Minibinder design against a pentapeptide repeat-containing protein

The starting design is a three-helix minibinder of 63 residues, modelled against a pentapeptide repeat-containing protein from the Bacteroidota/Chlorobiota group. All structures and binding outcomes here are computed, and none has been measured.

Target: MKKKDNALTENEVFEKTSFGIKNPLRGVYEECRFLHCDLAHSDLSGIMFRNCTFENCDLSLVKLRHTGFQEVRFETCKLLGLQFCDCRPLLLEFEFEGCLLKLSVFQRLVVRNTRFTGCDLQEADFTAADLTGSVFTNCDLTRATFERTNLEKADFRSAFNYSINPETNRIRKARFSLAGIAGLLDAYDIEIE

Starting design: MTEEAAKEDLALDPSFLEKNEEKIRKYLKMMAEIGNYGAELQRQVETLKSAFADWLVERARRQ

In silico complex, binder last:
């Protein structure tokens, strides 16, 4: 087993930086900002991010095995196909604004009160996640998977194209708009005109 | 894995605990209210509880 690298980088701003094999991330980042950075296809395994912000970054298809996100914001980021389910689960907390999250995977995570604002969540997978109290503001949920998901008190009033089977998900006190309510009926194979 | 190795793996050093005391208290309260979650998360929560409790005792002894 390799020794854990906990080298601390604190209060740094990384701007227009490309990370990867030649310029790897290491250890723990606290109160750092990543602006217009390219991290696509890199390996973030074991890296810990605390109180960090990623703005206009590309993190598509990065590896997240045991990656920690503890109070992290993603703003206007490309997060295609990310396996968030591989993240270190302790204190897992993030929020997303204006992000491309297509094909991302949130299976089995405990991420209560998570905010997604203006995000493309097409084909995202929330199977068995605990999203209690989470908010999906102006999010595209076309073909997103909700199965055995805890959505109690979750807010879908401005989300669109969702399909959520009330018989296989916990939706007590969840909020929906009348415009989107048909998304709760897809499993019944009915005609709505 | 020893208790100290688990704390190092999760980067639970005293500086982190000091900076995040209120957040950790809130988090541990929430996890107690949930009560039943996966075994991996359960082990990590117990490690955090232990590290936090030790830190609180050590702080109290210095005051």
């Amino acid at each position: 087993m390799k020794k854990k690298d906990n080298a601390l980088t604190e209060n740094e701003v990384f701007e227009k930086t490309s990370f990867g094999i030649k310029n790897p991330l290491r250890g723990v980042y606290e109160e750092c900002r990543f602006l217009h950075c390219d991290l696509a296809h890199s390996d973030l395994s074991g890296i810990m991010f605390r109180n960090c912000t990623f703005e206009n970054c590309d993190l598509s298809l990065v590896k997240l095995r045991h990656t920690g996100f503890q109070e992290v914001r993603f703003e206007t980021c490309k997060l295609l196909g990310l396996q968030f389910c591989d993240c270190r689960p302790l204190l897992l907390e993030f929020e997303f604004e204006g992000c491309l999250l297509k094909l991302s995977v949130f299976q089995r995570l405990v991420v209560r009160n998570t905010r997604f604002t203006g995000c493309d969540l097409q084909e995202a997978d929330f199977t068995a996640a605990d999203l209690t109290g989470s908010v999906f503001t102006n999010c595209d949920l076309t073909r997103a998977t909700f199965e055995r998901t805890n959505l109690e008190k979750a807010d879908f009033r401005s989300a669109f194209n969702y399909s959520i089977n009330p018989e296989t998900n916990r939706i007590r006190k969840a909020r929906f708009s009348l415009a989107g309510i048909a998304g709760l009926l897809d499993a019944y194979d009915i005609e709505i005109e | 894995m020893t208790e100290e190795a688990a704390k190092e793996d999760l980067a639970l050093d005293p500086s982190f605990l000091e900076k995040n005391e209120e957040k950790i208290r809130k988090y541990l309260k929430m996890m107690a209210e949930i009560g039943n979650y996966g075994a991996e998360l359960q082990r990590q929560v117990e490690t955090l509880k232990s590290a936090f409790a030790d830190w609180l005792v050590e702080r109290a002894r210095r005051q």

The binder gathers around the target loop running from R88 to L91. Binder L10, F16, Y27, Q44 and L48 surround target L90 and L91, with Y27 and Q44 also hydrogen bonding to the loop's backbone. Binder E40 and L41 rest against target P89, and binder M30 and I34 against target R112. Binder E8 makes a backbone hydrogen bond with target N6, as binder L10 and A11 do with target R50. Salt bridges join binder D9 to target R88, binder K19 to target E10 and E30, and binder K23 to target E93. All mutations below are in the binder.

1. E40S comes out behind the starting design in the prediction. In helix 3, the glutamate lies against target P89, whereas serine makes no steady contact. The shorter side chain probably leaves the proline less covered, and a new backbone hydrogen bond between binder D9 and target K4 does not make up the difference.

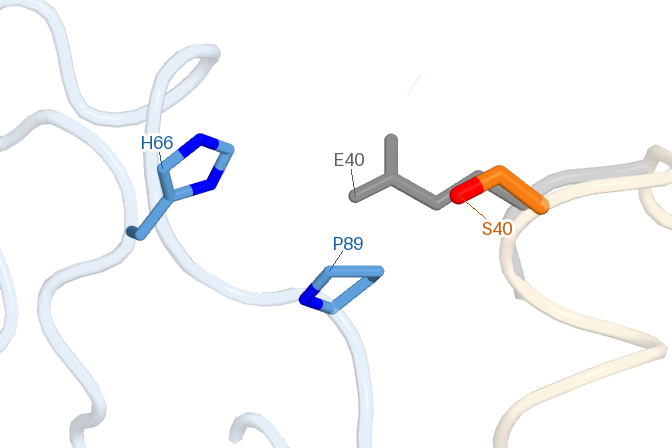
E40S near target H66 and P89, with the old side chain in gray, the new one in orange and target residues in blue. Here and below, any dashes link polar atoms that lie close in one sampled model; the text counts only contacts that most of the models share.

2. I34V+G38S falls far behind the starting design in the prediction. The smaller valine in helix 2 touches target V110 instead of R112, and binder D9 loses its salt bridge with target R88. Loop position 38 has no steady contact either way, though replacing glycine could strain the turn. Either mutation could be responsible.

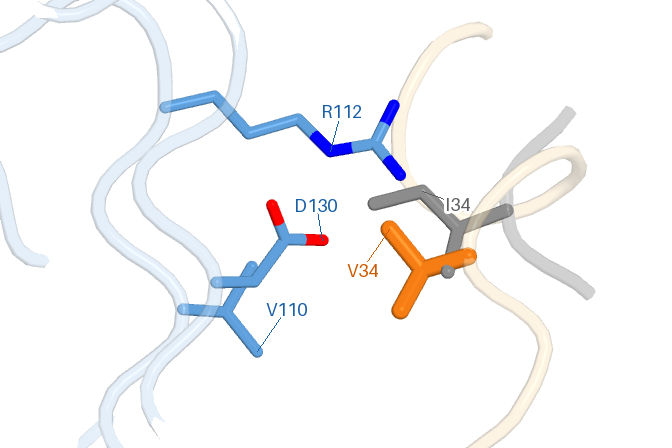
I34V with target V110, R112 and D130.

3. With E40Q, the prediction puts the variant behind the starting design. Glutamine keeps the contact with target P89 but drops the negative charge, and the salt bridge from binder D9 to target R88 disappears. Since both serine and glutamine trail glutamate, the charge may help in this background, perhaps through the nearby arginine.

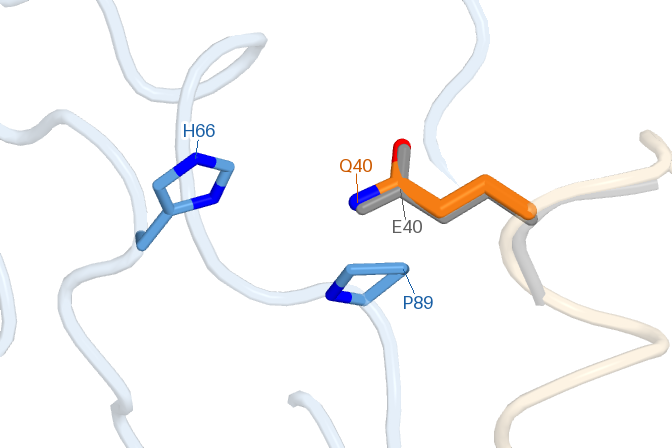
E40Q with target H66 and P89.

4. L48E comes out far behind the starting design in the prediction. The helix 3 leucine sits against target L90 and L91, and with glutamate there the binder cannot be placed reliably. The likely cost is burying a charge against two hydrocarbon side chains.

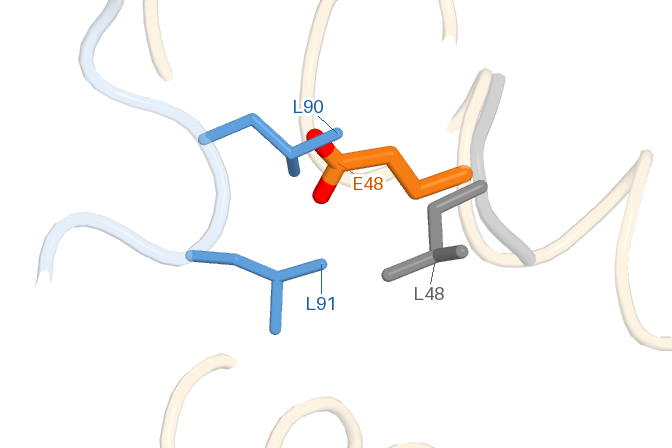
L48E beside target L90 and L91, with the variant laid onto the earlier design's pose.

5. L10I also lands far behind in the prediction. At the end of helix 1, the leucine nestles against target R88 and L90 and makes a backbone hydrogen bond with target R50. The isoleucine variant has no dependable docking position. The two residues match in size and are both hydrophobic, so shape probably matters: isoleucine branches closer to the backbone.

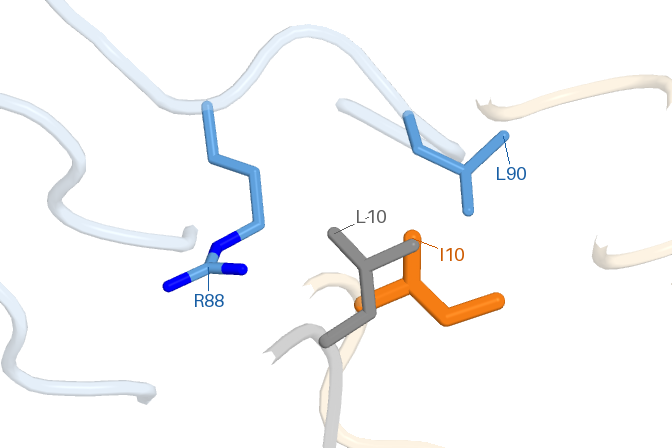
L10I with target R88 and L90.

6. Q44E comes out about level with the starting design in the prediction. The glutamate in helix 3 retains the contacts with target P89 and L90, including the hydrogen bond to the L90 backbone, and adds a salt bridge with target R88. Elsewhere, binder D9 gains a backbone hydrogen bond with target K4, while binder K23 loses its pairing with target E93. These changes may offset one another, and the starting design is kept.

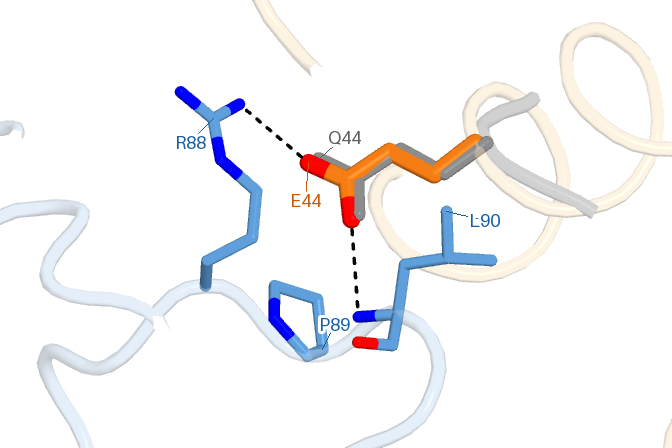
Q44E with target R88, P89 and L90.

7. For L10Q, the predicted result is far behind the starting design. A polar amide replaces the leucine that meets target R88 and L90, and the binder's placement becomes uncertain. Taken with L10I, this suggests that the site needs both leucine's hydrophobicity and its shape.

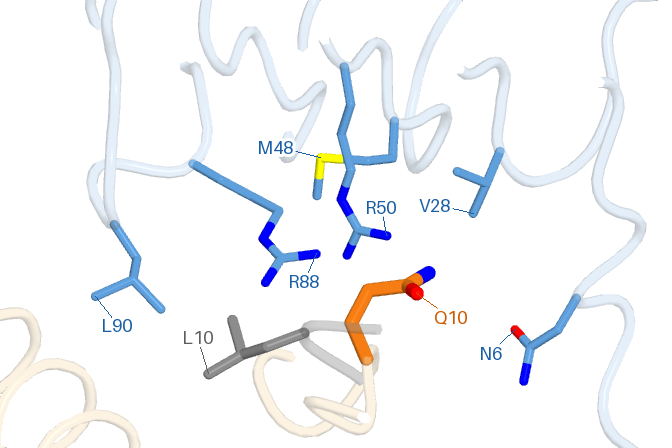
L10Q among target N6, V28, M48, R50, R88 and L90.

8. Q44I drops far behind the starting design in the prediction, and no convincing complex emerges. Isoleucine cannot supply the side-chain hydrogen bond that glutamine and glutamate make to the backbone of target L90. Despite its hydrophobic neighbors, this position appears to need a polar tip on a long, flexible stem.

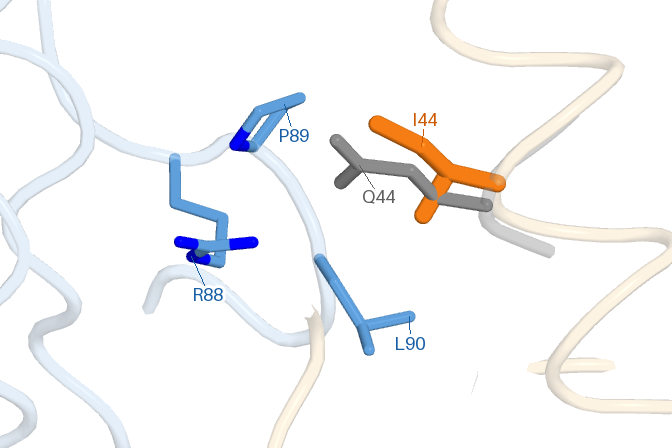
Q44I with target R88, P89 and L90.

9. The prediction places D9S+I34E far behind the starting design. Serine in helix 1 exchanges the salt bridge with target R88 for a backbone hydrogen bond, and binder L10 loses its hydrogen bond with target R50. The glutamate at 34 stays against target R112 and forms a salt bridge with it, but also approaches the negatively charged target D130. The weakened helix 1 contacts, that repulsion or both could outweigh the new pairing.

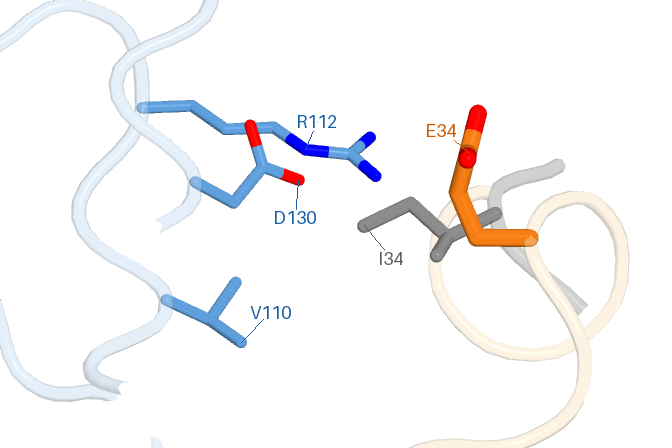
I34E with target V110, R112 and D130.

10. M30A+L48I comes out far behind the starting design in the prediction, with no reliable binding arrangement. Alanine removes most of the helix 2 side chain that lies along target R112, while isoleucine reshapes the surface offered to target L90 and L91. Both could loosen the fit, and their effects cannot be separated.

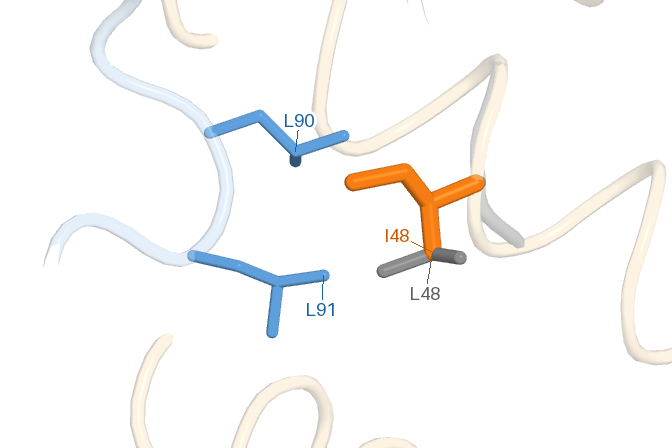
L48I beside target L90 and L91, with the variant laid onto the earlier design's pose.

11. D9E+Q44E comes out ahead of the starting design in the prediction. The longer E9 keeps the salt bridge with target R88, now also lies against that residue, and makes a backbone hydrogen bond with target K4. Binder E44 touches and pairs with the same arginine while preserving its contacts with target P89 and L90. Since Q44E alone was level, the gain seems to require D9E, by itself or in partnership. This becomes the best design so far, with both mutations carried forward.

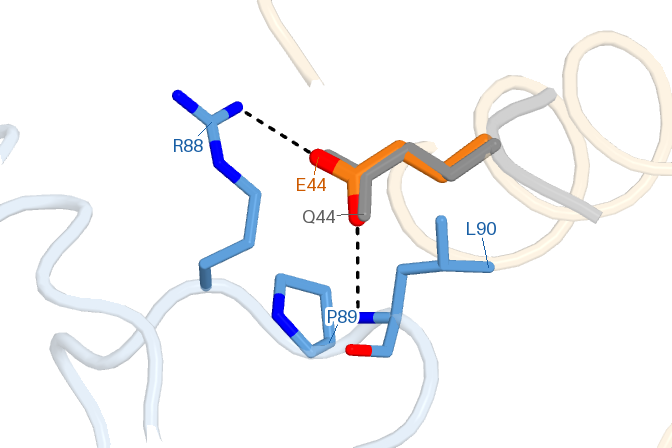
Q44E with target R88, P89 and L90.

12. F16Y+L41S+L48I falls far behind the best design so far in the prediction, and its position on the target is unresolved. Tyrosine adds a hydroxyl to the helix 2 ring that meets target R50 and L91. Serine removes the helix 3 leucine's hydrophobic contact with target P89 and V110, and isoleucine again alters the shape at 48. L48I has now appeared in two trailing variants, but never alone, so its share is unknown.

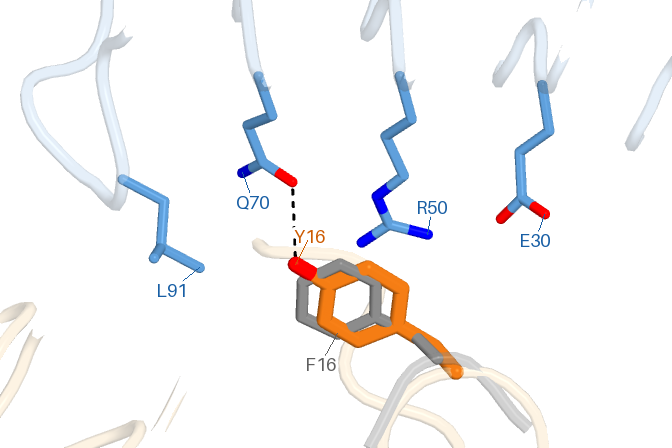
F16Y with target E30, R50, Q70 and L91.

13. R25L moves ahead of the best design so far in the prediction and is carried forward. Neither arginine nor leucine at this helix 2 position touches the target steadily, so the contacts do not explain the gain. An effect on the binder's own fold or net charge is possible.

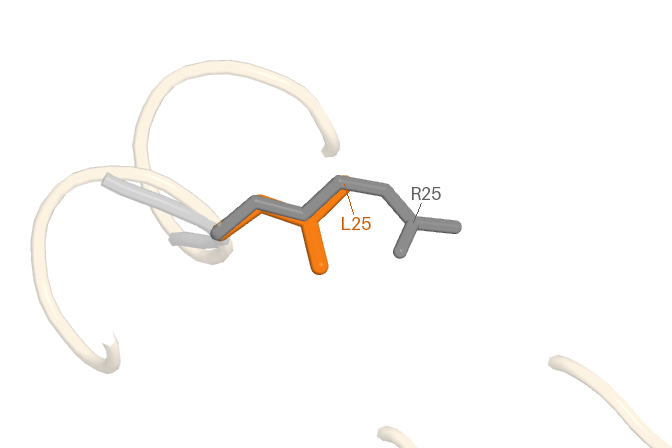
R25L, with no target residue close enough to be drawn.

14. K7R+E40Q+V57E comes out ahead of the R25L design in the prediction, and all three mutations are kept. Position 7 in helix 1 and position 57 in helix 3 have no steady target contact before or after, while Q40 rests on target P89 as glutamate did. The contacts offer no clear cause. E40Q alone trailed in the starting design, so its companions may compensate, or its charge may matter less now that binder E9 and E44 both engage target R88.

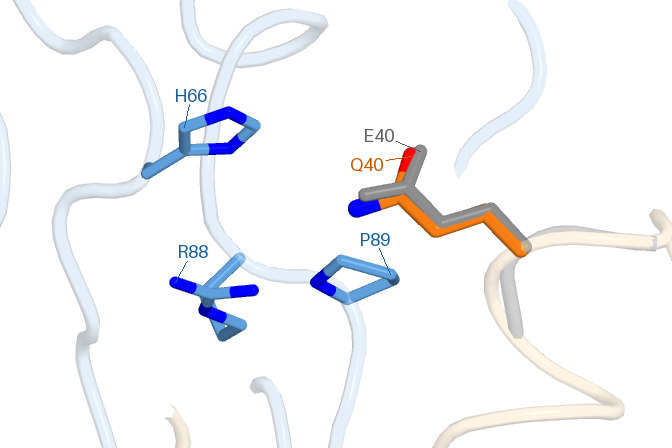
E40Q with target H66, R88 and P89.

15. E8W+E9Y ends up behind the best design so far in the prediction. In helix 1, tryptophan keeps the backbone hydrogen bond with target N6 and lies against target K4 and N6 instead of K3. Tyrosine still touches target K4 and R88 but loses the hydrogen bond to the first and the salt bridge to the second. Aromatic rings seem a poor exchange for acids beside these basic residues, although neither mutation is tested alone.

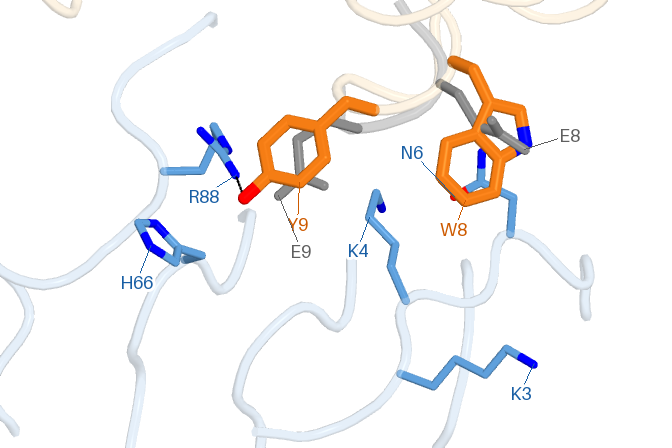
E8W+E9Y with target K3, K4, N6, H66 and R88.

16. In the prediction, K23E+L48P comes out far behind the best design so far, and the binder finds no settled placement. K23 in helix 2 now pairs with target E71, so glutamate would turn attraction into repulsion. Proline replaces the leucine against target L90 and is likely to disrupt helix 3. Either change could be enough.

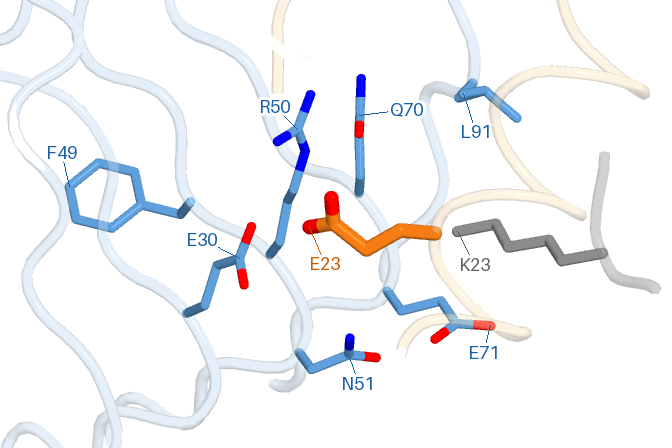
K23E with target E30, F49, R50, N51, Q70, E71 and L91, with the variant laid onto the earlier design's pose.

The best design overall is variant 14, carrying K7R+D9E+R25L+E40Q+Q44E+V57E. It comes out far ahead of the starting design in the prediction, and its interface is modelled with confidence.

Final design: MTEEAAREELALDPSFLEKNEEKILKYLKMMAEIGNYGAQLQREVETLKSAFADWLEERARRQ

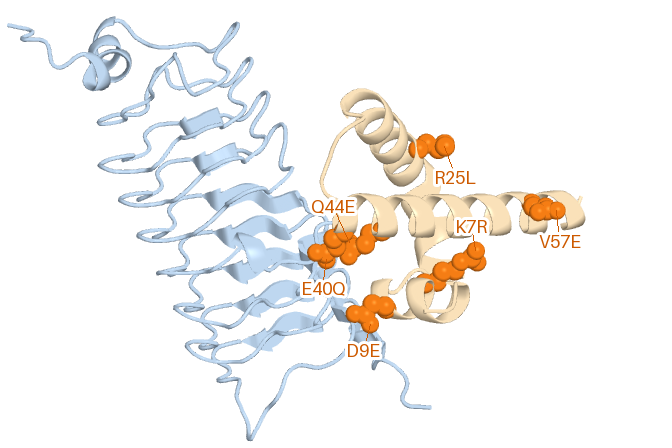
The whole final complex, with the target in pale blue, the binder in pale orange and side chains that differ from the start as orange spheres.

For this target, the predictions favor a close hydrophobic fit around its P89, L90 and L91. Binder L10 and L48 have the clearest support, since single substitutions at either fall far behind. Binder F16, Y27 and L41 complete that surface, and M30 and I34 cover target R112, though none of these is tested individually.

Around this patch, the predictions favor glutamates at binder 9 and 44 to share target R88, with 44 also hydrogen bonding to the target L90 backbone. Position 40 suits a side chain long enough to reach target P89, with the preferred charge uncertain. The best design also retains lysines at 19 and 23 facing target glutamates, and backbone hydrogen bonds from positions 8 to 11 to target K4, N6 and R50.

The predictions argue against isoleucine or glutamine at binder 10, isoleucine at 44, glutamate at 48 and serine at 40. On the weaker evidence of combined mutations, they also discourage losing the acid at 9, shrinking the hydrophobic contacts, placing acids near target D130 or E71, and putting proline in helix 3.